The target is a DNA-binding response regulator from Bacteroidota, a member of a family that typically turns a phosphorylation signal into a change in gene expression. The site posed a mixed chemical problem: greasy side chains lay between acidic and basic ones, and exposed strand backbone offered hydrogen bonds. A binder therefore had to bury hydrophobic surface while matching charge to charge. All structures and outcomes described here are computed by a structure prediction model; no assay has tested them.

Target sequence: MRLRTIIVDDEPMARKGLAEDAGEIDFLEIVGVAENSFQALDLLTTLRPDLLLLDINMPRLSGLDLIKSLPNPPLVIIVTAWPEYALEGYELDVMDYLIKPVDLPRLLRACCKAREFYLLQRQASAHPMSSAAIEKTDGYFFVKSGGKYEKLLFRDLFFVEAADNYVMIHVAGKKILVYHTLKYMMTLLPSSHFMKVHKSFIISLDKVTAVEGQTLIVGGTVIPVSRHLKDAVRERVLGMNF

Starting binder sequence: PSLTAEFLGDPEGRRLYDPTVTLDSGKKFPVLAFPKSFIERMLDIAEQLSPEDAEQFLQAGRDFLKENPDFLRQ

The two are predicted to dock like this:
Amino acid sequence: MRLRTIIVDDEPMARKGLAEDAGEIDFLEIVGVAENSFQALDLLTTLRPDLLLLDINMPRLSGLDLIKSLPNPPLVIIVTAWPEYALEGYELDVMDYLIKPVDLPRLLRACCKAREFYLLQRQASAHPMSSAAIEKTDGYFFVKSGGKYEKLLFRDLFFVEAADNYVMIHVAGKKILVYHTLKYMMTLLPSSHFMKVHKSFIISLDKVTAVEGQTLIVGGTVIPVSRHLKDAVRERVLGMNF
Amino acid sequence: PSLTAEFLGDPEGRRLYDPTVTLDSGKKFPVLAFPKSFIERMLDIAEQLSPEDAEQFLQAGRDFLKENPDFLRQ
């Protein structure tokens, strides 16, 4: 019920102040603090937190490099004195960016966003997808779901649908809500087996059971195909050379 | 045709839903959406459907909004 939280900041007074402020937030549990990215990486692997309060301005390995090195990071809130570095990290899927000095009301708002997303992921996973059409596709990836990394097999994935920065991943046995863009999902899913077919949909080619006009049937669900992608999708799905 | 809408939560004060449209044929369409973008989302999907399916799909949306008059104001 509490978000298990790690704080990473290389400056002792900033680290202490942030920990004190985070301690005032009743739904956070501070399970660790780190003074550099290498300590943070160690804690991330051993403690598996739900939330990371991360200063990107650190020597040797920046907070941005730390986030980029993780396949499935926890929920992340960036805290930095350097607004220009926040702009460099804009494309990262973080919950919020905070500019130092951080006051408690601003920190609380960011943490509330993280908590709401965490709860959303738990609700979404309660409505499982049918497993009747599982195909053999090697490999897997991890997503952050419900305060933990969840391993998802490519062969279980049917399709992904998106609304803004939220995607619903439809797999055999469940649906998983993740704070990601469809564009980011395209970087995780191998193009040999997955294809974006609409501005809001990626499908598993192995899970298509029918093609009907401008639509595909994927695991019993109808998925629209953008008009300009029609020929490319039919070629990939049907294996037709024309 | 029918539309059932599961409420997923209220991220950033924006209510997120996972509606599913089911046509008389049994065809099902997922429509993950916030209320503010719901109509646009429905129209984007309908554009790719046959005239017959699009009519039922959009009728399900219209019926849902009639039964839930405050939905778009969320």
């Amino acid at each position: 019920m509490r978000l298990r939280t790690i704080i990473v900041d290389d400056e002792p007074m900033a680290r202490k102040g942030l920990a004190e402020d985070a301690g005032e937030i009743d739904f956070l549990e501070i399970v660790g603090v780190a003074e550099n990215s290498f300590q943070a990486l160690d804690l991330l692997t051993t403690l598996r937190p739900d939330l990371l309060l991360l200063d990107i301005n650190m020597p040797r390995l920046s907070g941005l490099d730390l986030i980029k090195s993780l396949p499935n990071p926890p929920l992340v809130i960036i805290v930095t004195a350097w607004p220009e570095y926040a702009l460099e990290g804009y494309e990262l899927d973080v919950m919020d960016y905070l500019i130092k000095p951080v006051d408690l009301p601003r920190l609380l708002r960011a943490c509330c966003k993280a908590r709401e997303f965490y709860l959303l992921q738990r609700q979404a996973s309660a409505h499982p997808m049918s497993s009747a059409a599982i195909e053999k596709t090697d490999g897997y990836f991890f997503v952050k779901s419900g305060g933990k990394y969840e391993k998802l097999l490519f062969r279980d994935l049917f399709f992904v649908e998106a609304a803004d920065n939220y995607v619903m991943i439809h797999v055999a046995g469940k649906k998983i809500l993740v704070y990601h863009t469809l564009k980011y999902m395209m970087t995780l899913l191998p193009s040999s087996h997955f294809m974006k077919v609409h501005k809001s949909f990626i499908i598993s080619l192995d899970k298509v059971t029918a093609v009907e006009g401008q639509t595909l049937i994927v695991g019993g669900t109808v998925i629209p195909v953008s008009r300009h992608l029609k020929d490319a999708v039919r070629e990939r799905v049907l294996g037709m050379n024309f | 045709p029918s539309l059932t809408a599961e409420f997923l939560g209220d991220p950033e004060g924006r209510r997120l839903y996972d509606p599913t449209v089911t046509l008389d044929s049994g065809k099902k369409f997922p429509v993950l959406a916030f209320p503010k973008s719901f109509i646009e989302r429905m129209l984007d999907i309908a554009e790719q459907l046959s005239p017959e399916d699009a009519e039922q799909f959009l009728q399900a949306g219209r019926d849902f909004l009639k039964e839930n008059p405050d939905f778009l104001r969320q």

The 74-residue binder was modelled with two strands and a helix against the target. On the second strand of that pair, Leu32 packed on the target's Glu161, Ala162, Ala163 and Met168, while the backbone of Lys28 hydrogen-bonded to that of the target's Val222. On the helix, Glu40 and Asp44 formed salt bridges with the target's Lys199. This design served as the first current lead.

The first candidate carried leucine in place of Asp10, valine in place of Pro11 and isoleucine in place of Arg41. Asp10 had only grazed the target's Glu116, and Pro11 had packed on its Leu120 and Tyr166. The side chain of Arg41 had hydrogen-bonded to Ser200 and to the backbone of Ala162, and had packed on Ala163. The set was expected to reduce affinity strongly, so the lead was kept. The model settled on no dependable pose; one plausible factor is that isoleucine's side chain cannot hydrogen-bond.

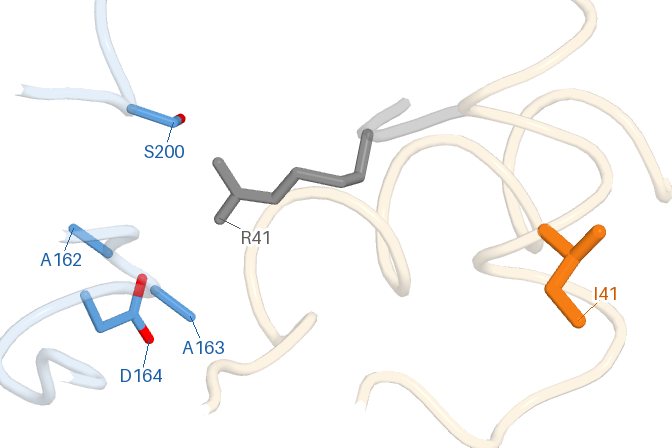
Isoleucine (orange) in place of the binder's Arg41 (gray), laid onto the earlier pose, with the target's Ala162, Ala163, Asp164 and Ser200 in blue. The close-ups each come from a single predicted structure, whose polar contacts are dashed; the text goes by what most predictions agree on, which may be fewer bonds.

The next candidate paired methionine in place of Leu8 with tyrosine in place of Leu32. Leu8 had packed on the target's Met168; Leu32 had covered Glu161, Ala162, Ala163 and Met168, with a backbone hydrogen bond to Glu161. Predicted affinity fell sharply, and the current lead stood. No reliable placement emerged, so the new contacts are unknown. Tyrosine's extra bulk may have suited the space at position 32 poorly.

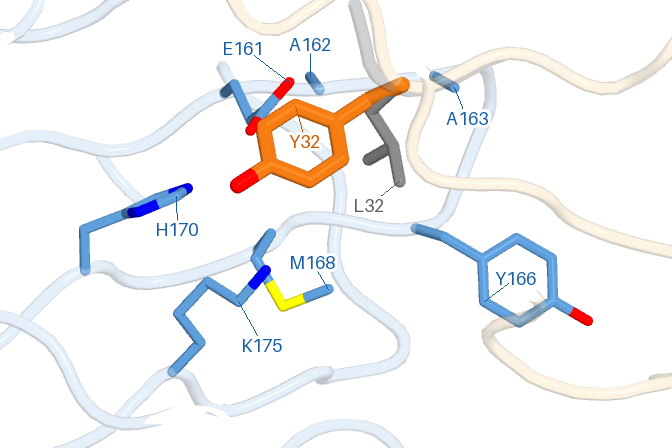
Tyrosine in place of the binder's Leu32, laid onto the earlier pose, near the target's Glu161, Ala162, Ala163, Tyr166, Met168, His170 and Lys175.

Lysine was then placed at two positions, in place of Leu8 and of Leu16. Leu8 had packed on the target's Met168, and Leu16 on its Tyr166 and Leu177. Compared with the current lead, this candidate was expected to have much weaker affinity and was dropped. Its pose could not be trusted. A likely reason is that two charged side chains had been put where greasy ones met greasy ones.

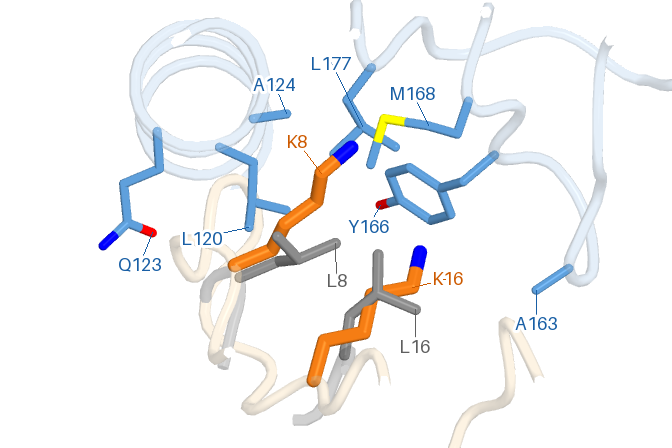
Lysine in place of the binder's Leu16 and Leu8, laid onto the earlier pose, near the target's Leu120, Gln123, Ala124, Ala163, Tyr166, Met168 and Leu177.

Another candidate had valine in place of Lys28 and lysine in place of Val31. Lys28 had paired with the target's Val222 backbone to backbone, and Val31 had made only slight contact with Glu161. The mutations were together expected to reduce affinity by a wide margin, leaving the lead unchanged. The model gave no trustworthy pose, and the earlier contacts do not explain why: valine also has a backbone that can pair, and lysine is opposite in charge to Glu161.

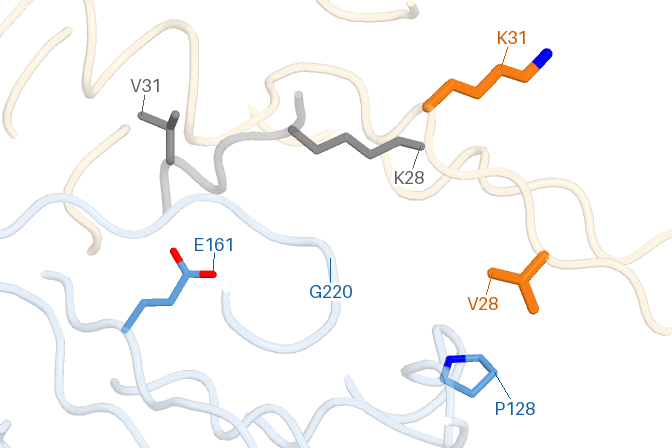
Valine in place of the binder's Lys28 and lysine in place of Val31, laid onto the earlier pose, near the target's Pro128, Glu161 and Gly220.

Three mutations came next: asparagine in place of Gly13, tyrosine in place of Pro30 and glycine in place of Phe34. Gly13 had no lasting contact. Pro30 had packed on the target's Phe159, Glu161, Phe201 and Thr221, and Phe34 on Ala163, Asp164 and Tyr166. A large loss of affinity was predicted, and the lead remained in place. The binder's position was again uncertain. Glycine, having no side chain, could not have replaced the packing of Phe34, which may have contributed.

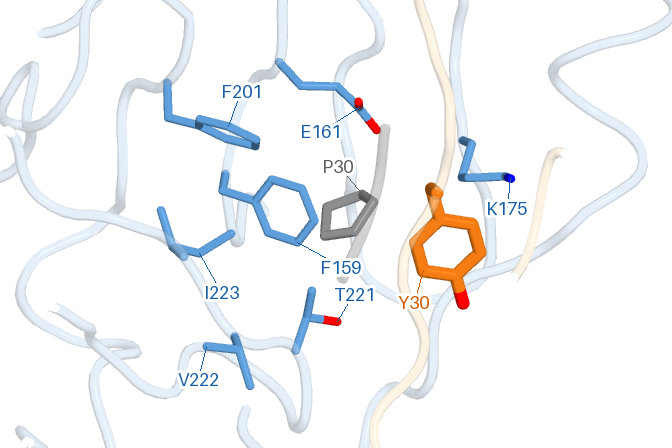
Tyrosine in place of the binder's Pro30, laid onto the earlier pose, near the target's Phe159, Glu161, Lys175, Phe201, Thr221, Val222 and Ile223.

On the helix, leucine was tried in place of Glu40 and lysine in place of Arg41. Glu40 had formed a salt bridge with the target's Lys199; Arg41 had hydrogen-bonded to Ser200 and to the backbone of Ala162, and had packed on Ala163. This candidate was expected to enhance affinity and became the current lead. Lys41 kept the bond to the backbone of Ala162 and gained a salt bridge with Glu161, while Leu40 found no steady partner. The backbone of the binder's Val31 also hydrogen-bonded to Glu161. The opposite charges of Lys41 and Glu161 probably helped, though the two mutations were not separated.

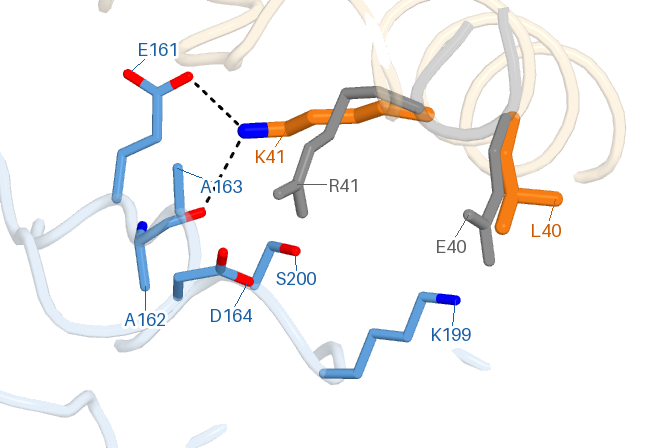
Lysine in place of the binder's Arg41 and leucine in place of Glu40, near the target's Glu161, Ala162, Ala163, Asp164, Lys199 and Ser200.

From this lead, glycine was put in place of Glu12 and phenylalanine in place of Gln48. Glu12 had no steady contact, whereas Gln48 had hydrogen-bonded to the target's Gln214 and packed on Pro224 and Val225. Affinity was predicted to drop, and the lead was retained. Phe48 nonetheless covered more of the target, reaching His198, Pro224, Val225, Ser226 and Arg227, while Gly12 only brushed Tyr166. The contacts do not account for the decline.

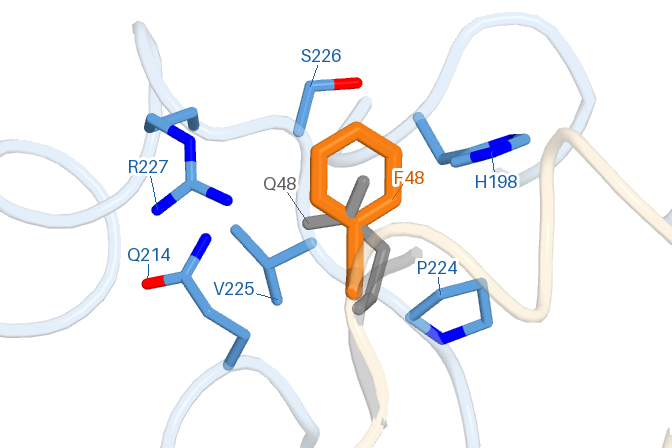
Phenylalanine in place of the binder's Gln48, near the target's His198, Gln214, Pro224, Val225, Ser226 and Arg227.

The following candidate placed tryptophan in place of Phe29 and valine in place of Leu32. Phe29 had packed on the target's Val222, and Leu32 on Glu161, Ala162, Ala163 and Met168. The pair was expected to reduce affinity greatly, and the lead did not change. No firm pose was found. Valine is smaller than leucine and may have filled the space at position 32 less well, though tryptophan's part is unknown.

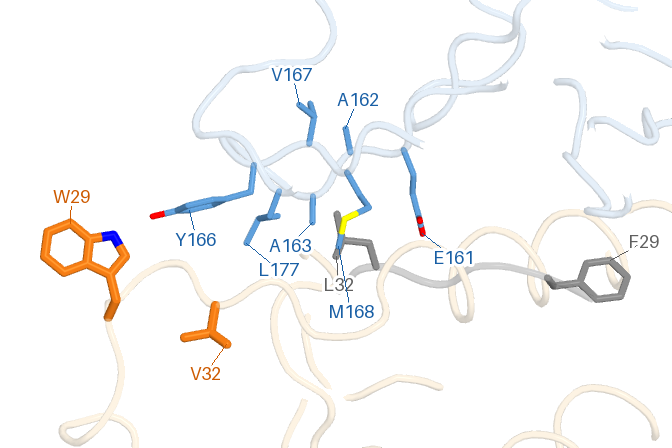
Valine in place of the binder's Leu32 and tryptophan in place of Phe29, laid onto the earlier pose, near the target's Glu161, Ala162, Ala163, Tyr166, Val167, Met168 and Leu177.

Alanine in place of Asp18 was then combined with tyrosine in place of Gln48. Asp18 had formed a salt bridge with the target's Lys175 and packed on Met168, despite lying near the like-charged Glu161. Gln48 had touched Gln214, Pro224 and Val225. Weaker affinity was predicted, so the current lead was kept. Tyr48 packed on His198, Gln214, Pro224, Val225 and Ser226, but Ala18 only skimmed Met168 and Lys175, and the bonds from Val31 and Lys41 to Glu161 disappeared. Alanine has no charge to pair with Lys175, a probable part of the cost.

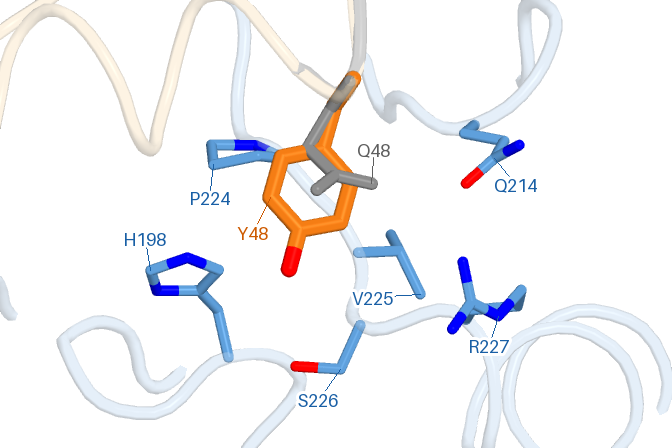
Tyrosine in place of the binder's Gln48, with the old binder laid onto the new pose, near the target's His198, Gln214, Pro224, Val225, Ser226 and Arg227.

Phenylalanine was next introduced twice, in place of Pro19, which had no steady contact, and of Gln48, with its hydrogen bond to the target's Gln214 and its packing on Pro224 and Val225. The model expected this candidate to enhance affinity, and it became the current lead. Phe48 packed on His198, Pro224, Val225, Ser226 and Arg227; Phe19 touched nothing lasting. Elsewhere, Ile39 gained Pro83 and Tyr97, Leu43 gained Leu87, and Lys41 lost its salt bridge with Glu161. An aromatic ring plausibly suits the greasy patch at Pro224 and Val225, but the same Phe48 had accompanied a decline beside Gly12, so neither mutation can be credited alone.

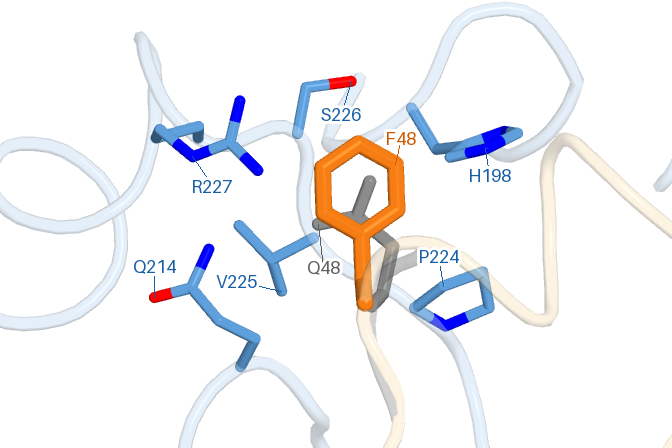
Phenylalanine in place of the binder's Gln48, with the old binder laid onto the new pose, near the target's His198, Gln214, Pro224, Val225, Ser226 and Arg227.

In this lead, methionine was substituted for Leu8 and alanine for Leu49. Leu8 had packed on the target's Met168 and Leu177, while Leu49 had barely reached Thr215. Predicted affinity was much lower, and the lead held. Met8 kept Met168 but lost Leu177, Ala49 still grazed Thr215, and Leu32 no longer packed on Val167. Thinner hydrophobic packing may be part of the reason, although the visible losses were small for so large a drop.

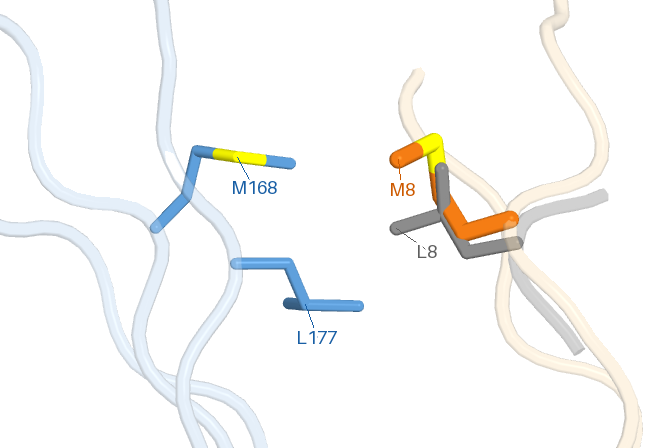
Methionine in place of the binder's Leu8, near the target's Met168 and Leu177.

A further candidate had phenylalanine in place of Leu16 and isoleucine in place of Leu32. Leu16 had packed on the target's Tyr166 and Leu177; Leu32 had covered Glu161, Ala162, Ala163, Val167 and Met168. A severe reduction in affinity was expected, and the lead was left as it was. Phe16 kept both partners and added Ala163, and Ile32 lost only Val167, keeping its backbone bond to Glu161. However, Asp18 lost Met168 and Phe34 lost Ala163. The larger ring at position 16 may have crowded its neighbors.

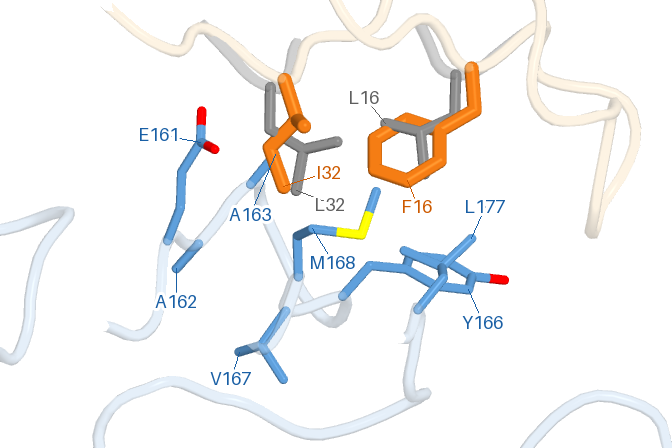
Isoleucine in place of the binder's Leu32 and phenylalanine in place of Leu16, near the target's Glu161, Ala162, Ala163, Tyr166, Val167, Met168 and Leu177.

Valine in place of Glu12 and tyrosine in place of Phe48 were tested together. Glu12 had by now hydrogen-bonded to the target's Tyr179, and Phe48 had packed on His198, Pro224, Val225, Ser226 and Arg227. The mutations were expected to cost much of the affinity, and the lead was not replaced. Val12 made no steady contact, Tyr48 exchanged Arg227 for Gln214, and Leu43 lost Tyr90. These modest changes do not fully explain the size of the fall.

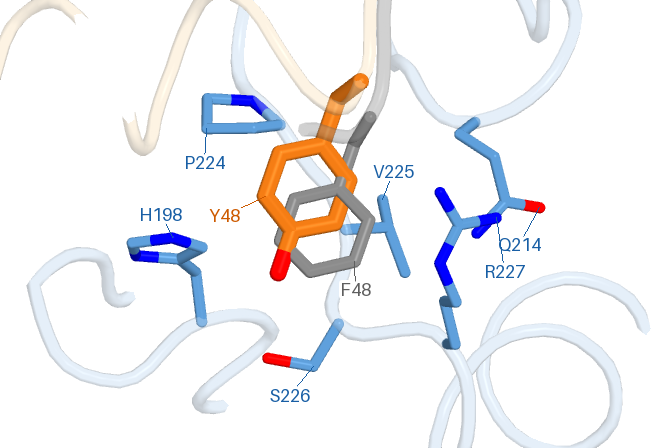
Tyrosine in place of the binder's Phe48, near the target's His198, Gln214, Pro224, Val225, Ser226 and Arg227.

Tyrosine was then placed in place of Glu47 and valine in place of Leu72. Glu47 had formed a salt bridge with the target's Arg227, though it also sat near the like-charged Asp93, and Leu72 had packed on Pro83. The model predicted reduced affinity, and the lead continued unchanged. Tyr47 merely brushed Arg227, and Val72 had no lasting contact. Neutral tyrosine cannot replace a salt bridge, which probably mattered.

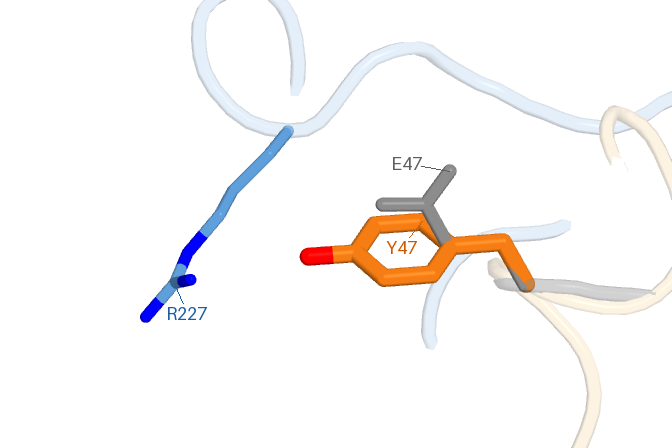
Tyrosine in place of the binder's Glu47, with the old binder laid onto the new pose, near the target's Arg227.

Three greasy residues were exchanged for other greasy ones: isoleucine in place of Leu32 and of Leu65, and phenylalanine in place of Leu72. Leu32 had its broad packing and backbone bond to the target's Glu161, Leu65 had packed on Glu84, and Leu72 on Pro83. Affinity was expected to fall steeply, so the lead stayed. Ile32 kept the backbone bond but lost Ala162 and Val167, Ile65 only grazed Leu87, and Phe72 lost its contact. Lys41 regained its salt bridge with Glu161, evidently without offsetting the rest. Side-chain shape, rather than greasiness alone, may have been the issue.

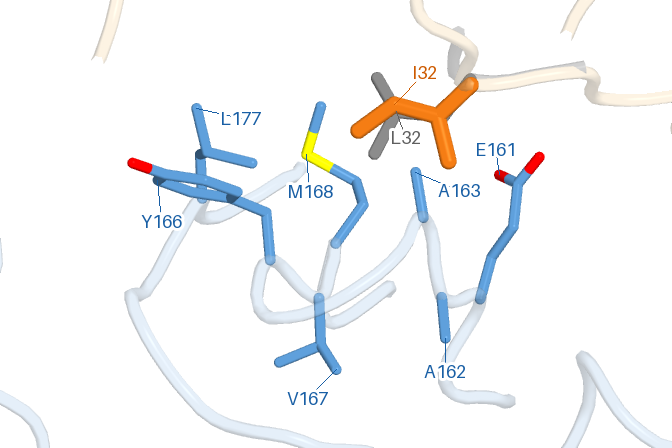
Isoleucine in place of the binder's Leu32, near the target's Glu161, Ala162, Ala163, Tyr166, Val167, Met168 and Leu177.

Phenylalanine in place of Leu16 returned, now with arginine in place of Lys28 and glutamate in place of Leu40. Leu16 had packed on the target's Tyr166 and Leu177, Lys28 had paired through its backbone with Val222, and Leu40 had packed on Val94. This candidate was expected to reduce affinity heavily and did not displace the lead. It had no dependable pose. Charged glutamate would be a poor substitute for leucine's packing on Val94, but the three effects cannot be separated.

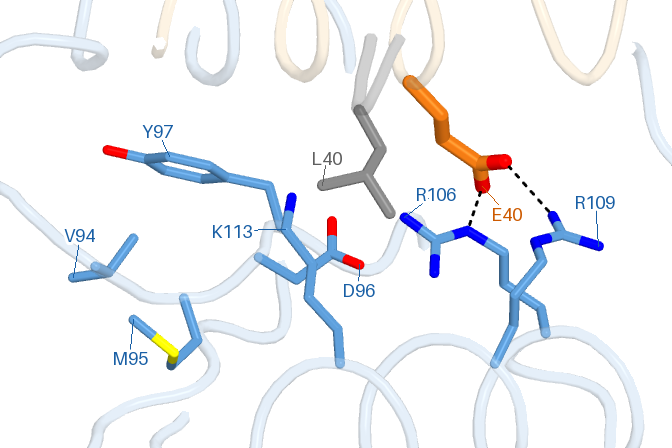
Glutamate in place of the binder's Leu40, near the target's Val94, Met95, Asp96, Tyr97, Arg106, Arg109 and Lys113.

Another set combined glycine in place of Glu12, isoleucine in place of Leu16 and lysine in place of Ser37. Glu12 had hydrogen-bonded to the target's Tyr179, Leu16 had packed on Tyr166 and Leu177, and Ser37 had no steady contact. Affinity was expected to be enhanced, and this candidate became the current lead. Ile16 kept both partners, Gly12 grazed Tyr166, and Lys37 formed a salt bridge with Asp164. Lys41 recovered its salt bridge with Glu161, Ala46 packed on Tyr90, and Leu32 gained Leu177 while losing Ala162. The new pairing of opposite charges at Lys37 is a likely contributor, not a proven cause.

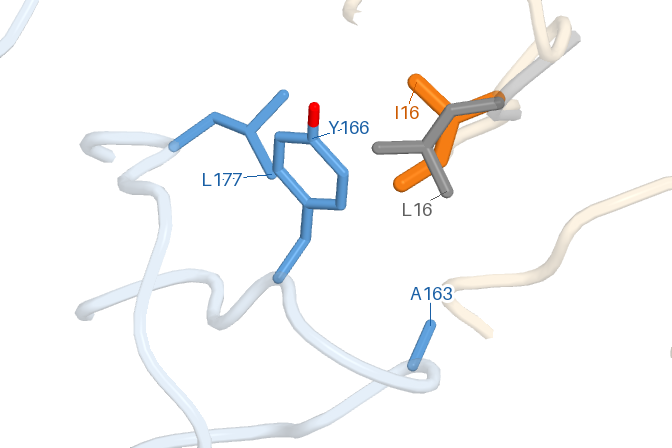
Isoleucine in place of the binder's Leu16, near the target's Ala163, Tyr166 and Leu177.

That candidate was the best overall, with a confidently modelled interface and far stronger predicted affinity than the starting design. It differed from the start by Gly12, Ile16, Phe19, Lys37, Leu40, Lys41 and Phe48.

Best binder sequence: PSLTAEFLGDPGGRRIYDFTVTLDSGKKFPVLAFPKKFILKMLDIAEFLSPEDAEQFLQAGRDFLKENPDFLRQ

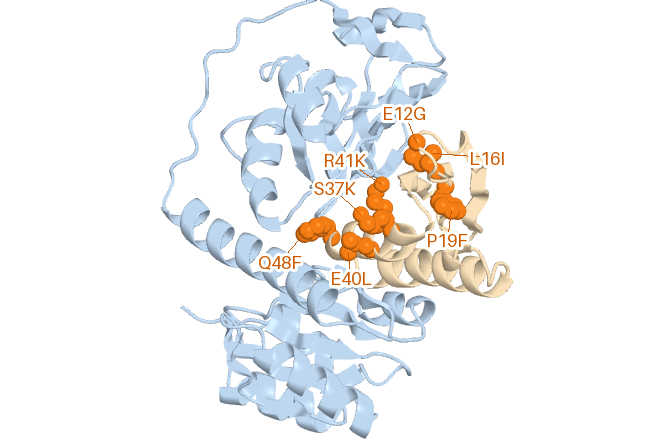
The whole complex, with the target in pale blue, the binder in pale orange, and the side chains that differ from the starting design as orange spheres.

Taken together, the predictions favor a binder with a greasy strand face and a helix that mixes greasy and charged residues. Leucine is favored at positions 8 and 32, facing the target's Met168 and its surroundings. Every replacement tried at either position accompanied a large predicted loss, though always alongside other mutations. Position 16 seems to want a medium-sized aliphatic residue against Tyr166 and Leu177: isoleucine was tolerated within an improved set, while lysine and phenylalanine appeared only in poor ones. Leu72 is best kept against Pro83, since both valine and phenylalanine lost that contact.

Charge should be matched to the target. The predictions favor a basic residue at position 41 near Glu161, lysine at 37 near Asp164, and acids at 18 and 47 near Lys175 and a basic neighbor such as Arg227 or Lys68. Phenylalanine at position 48 covers the patch around Pro224 and Val225, but its benefit depended on the accompanying mutations. Lys28, whose backbone pairs with Val222, is also best left alone, for reasons the contacts do not show. What to avoid, on this evidence, is charge in the greasy strand face, loss of matched charges, and the assumption that one greasy side chain can stand in for another.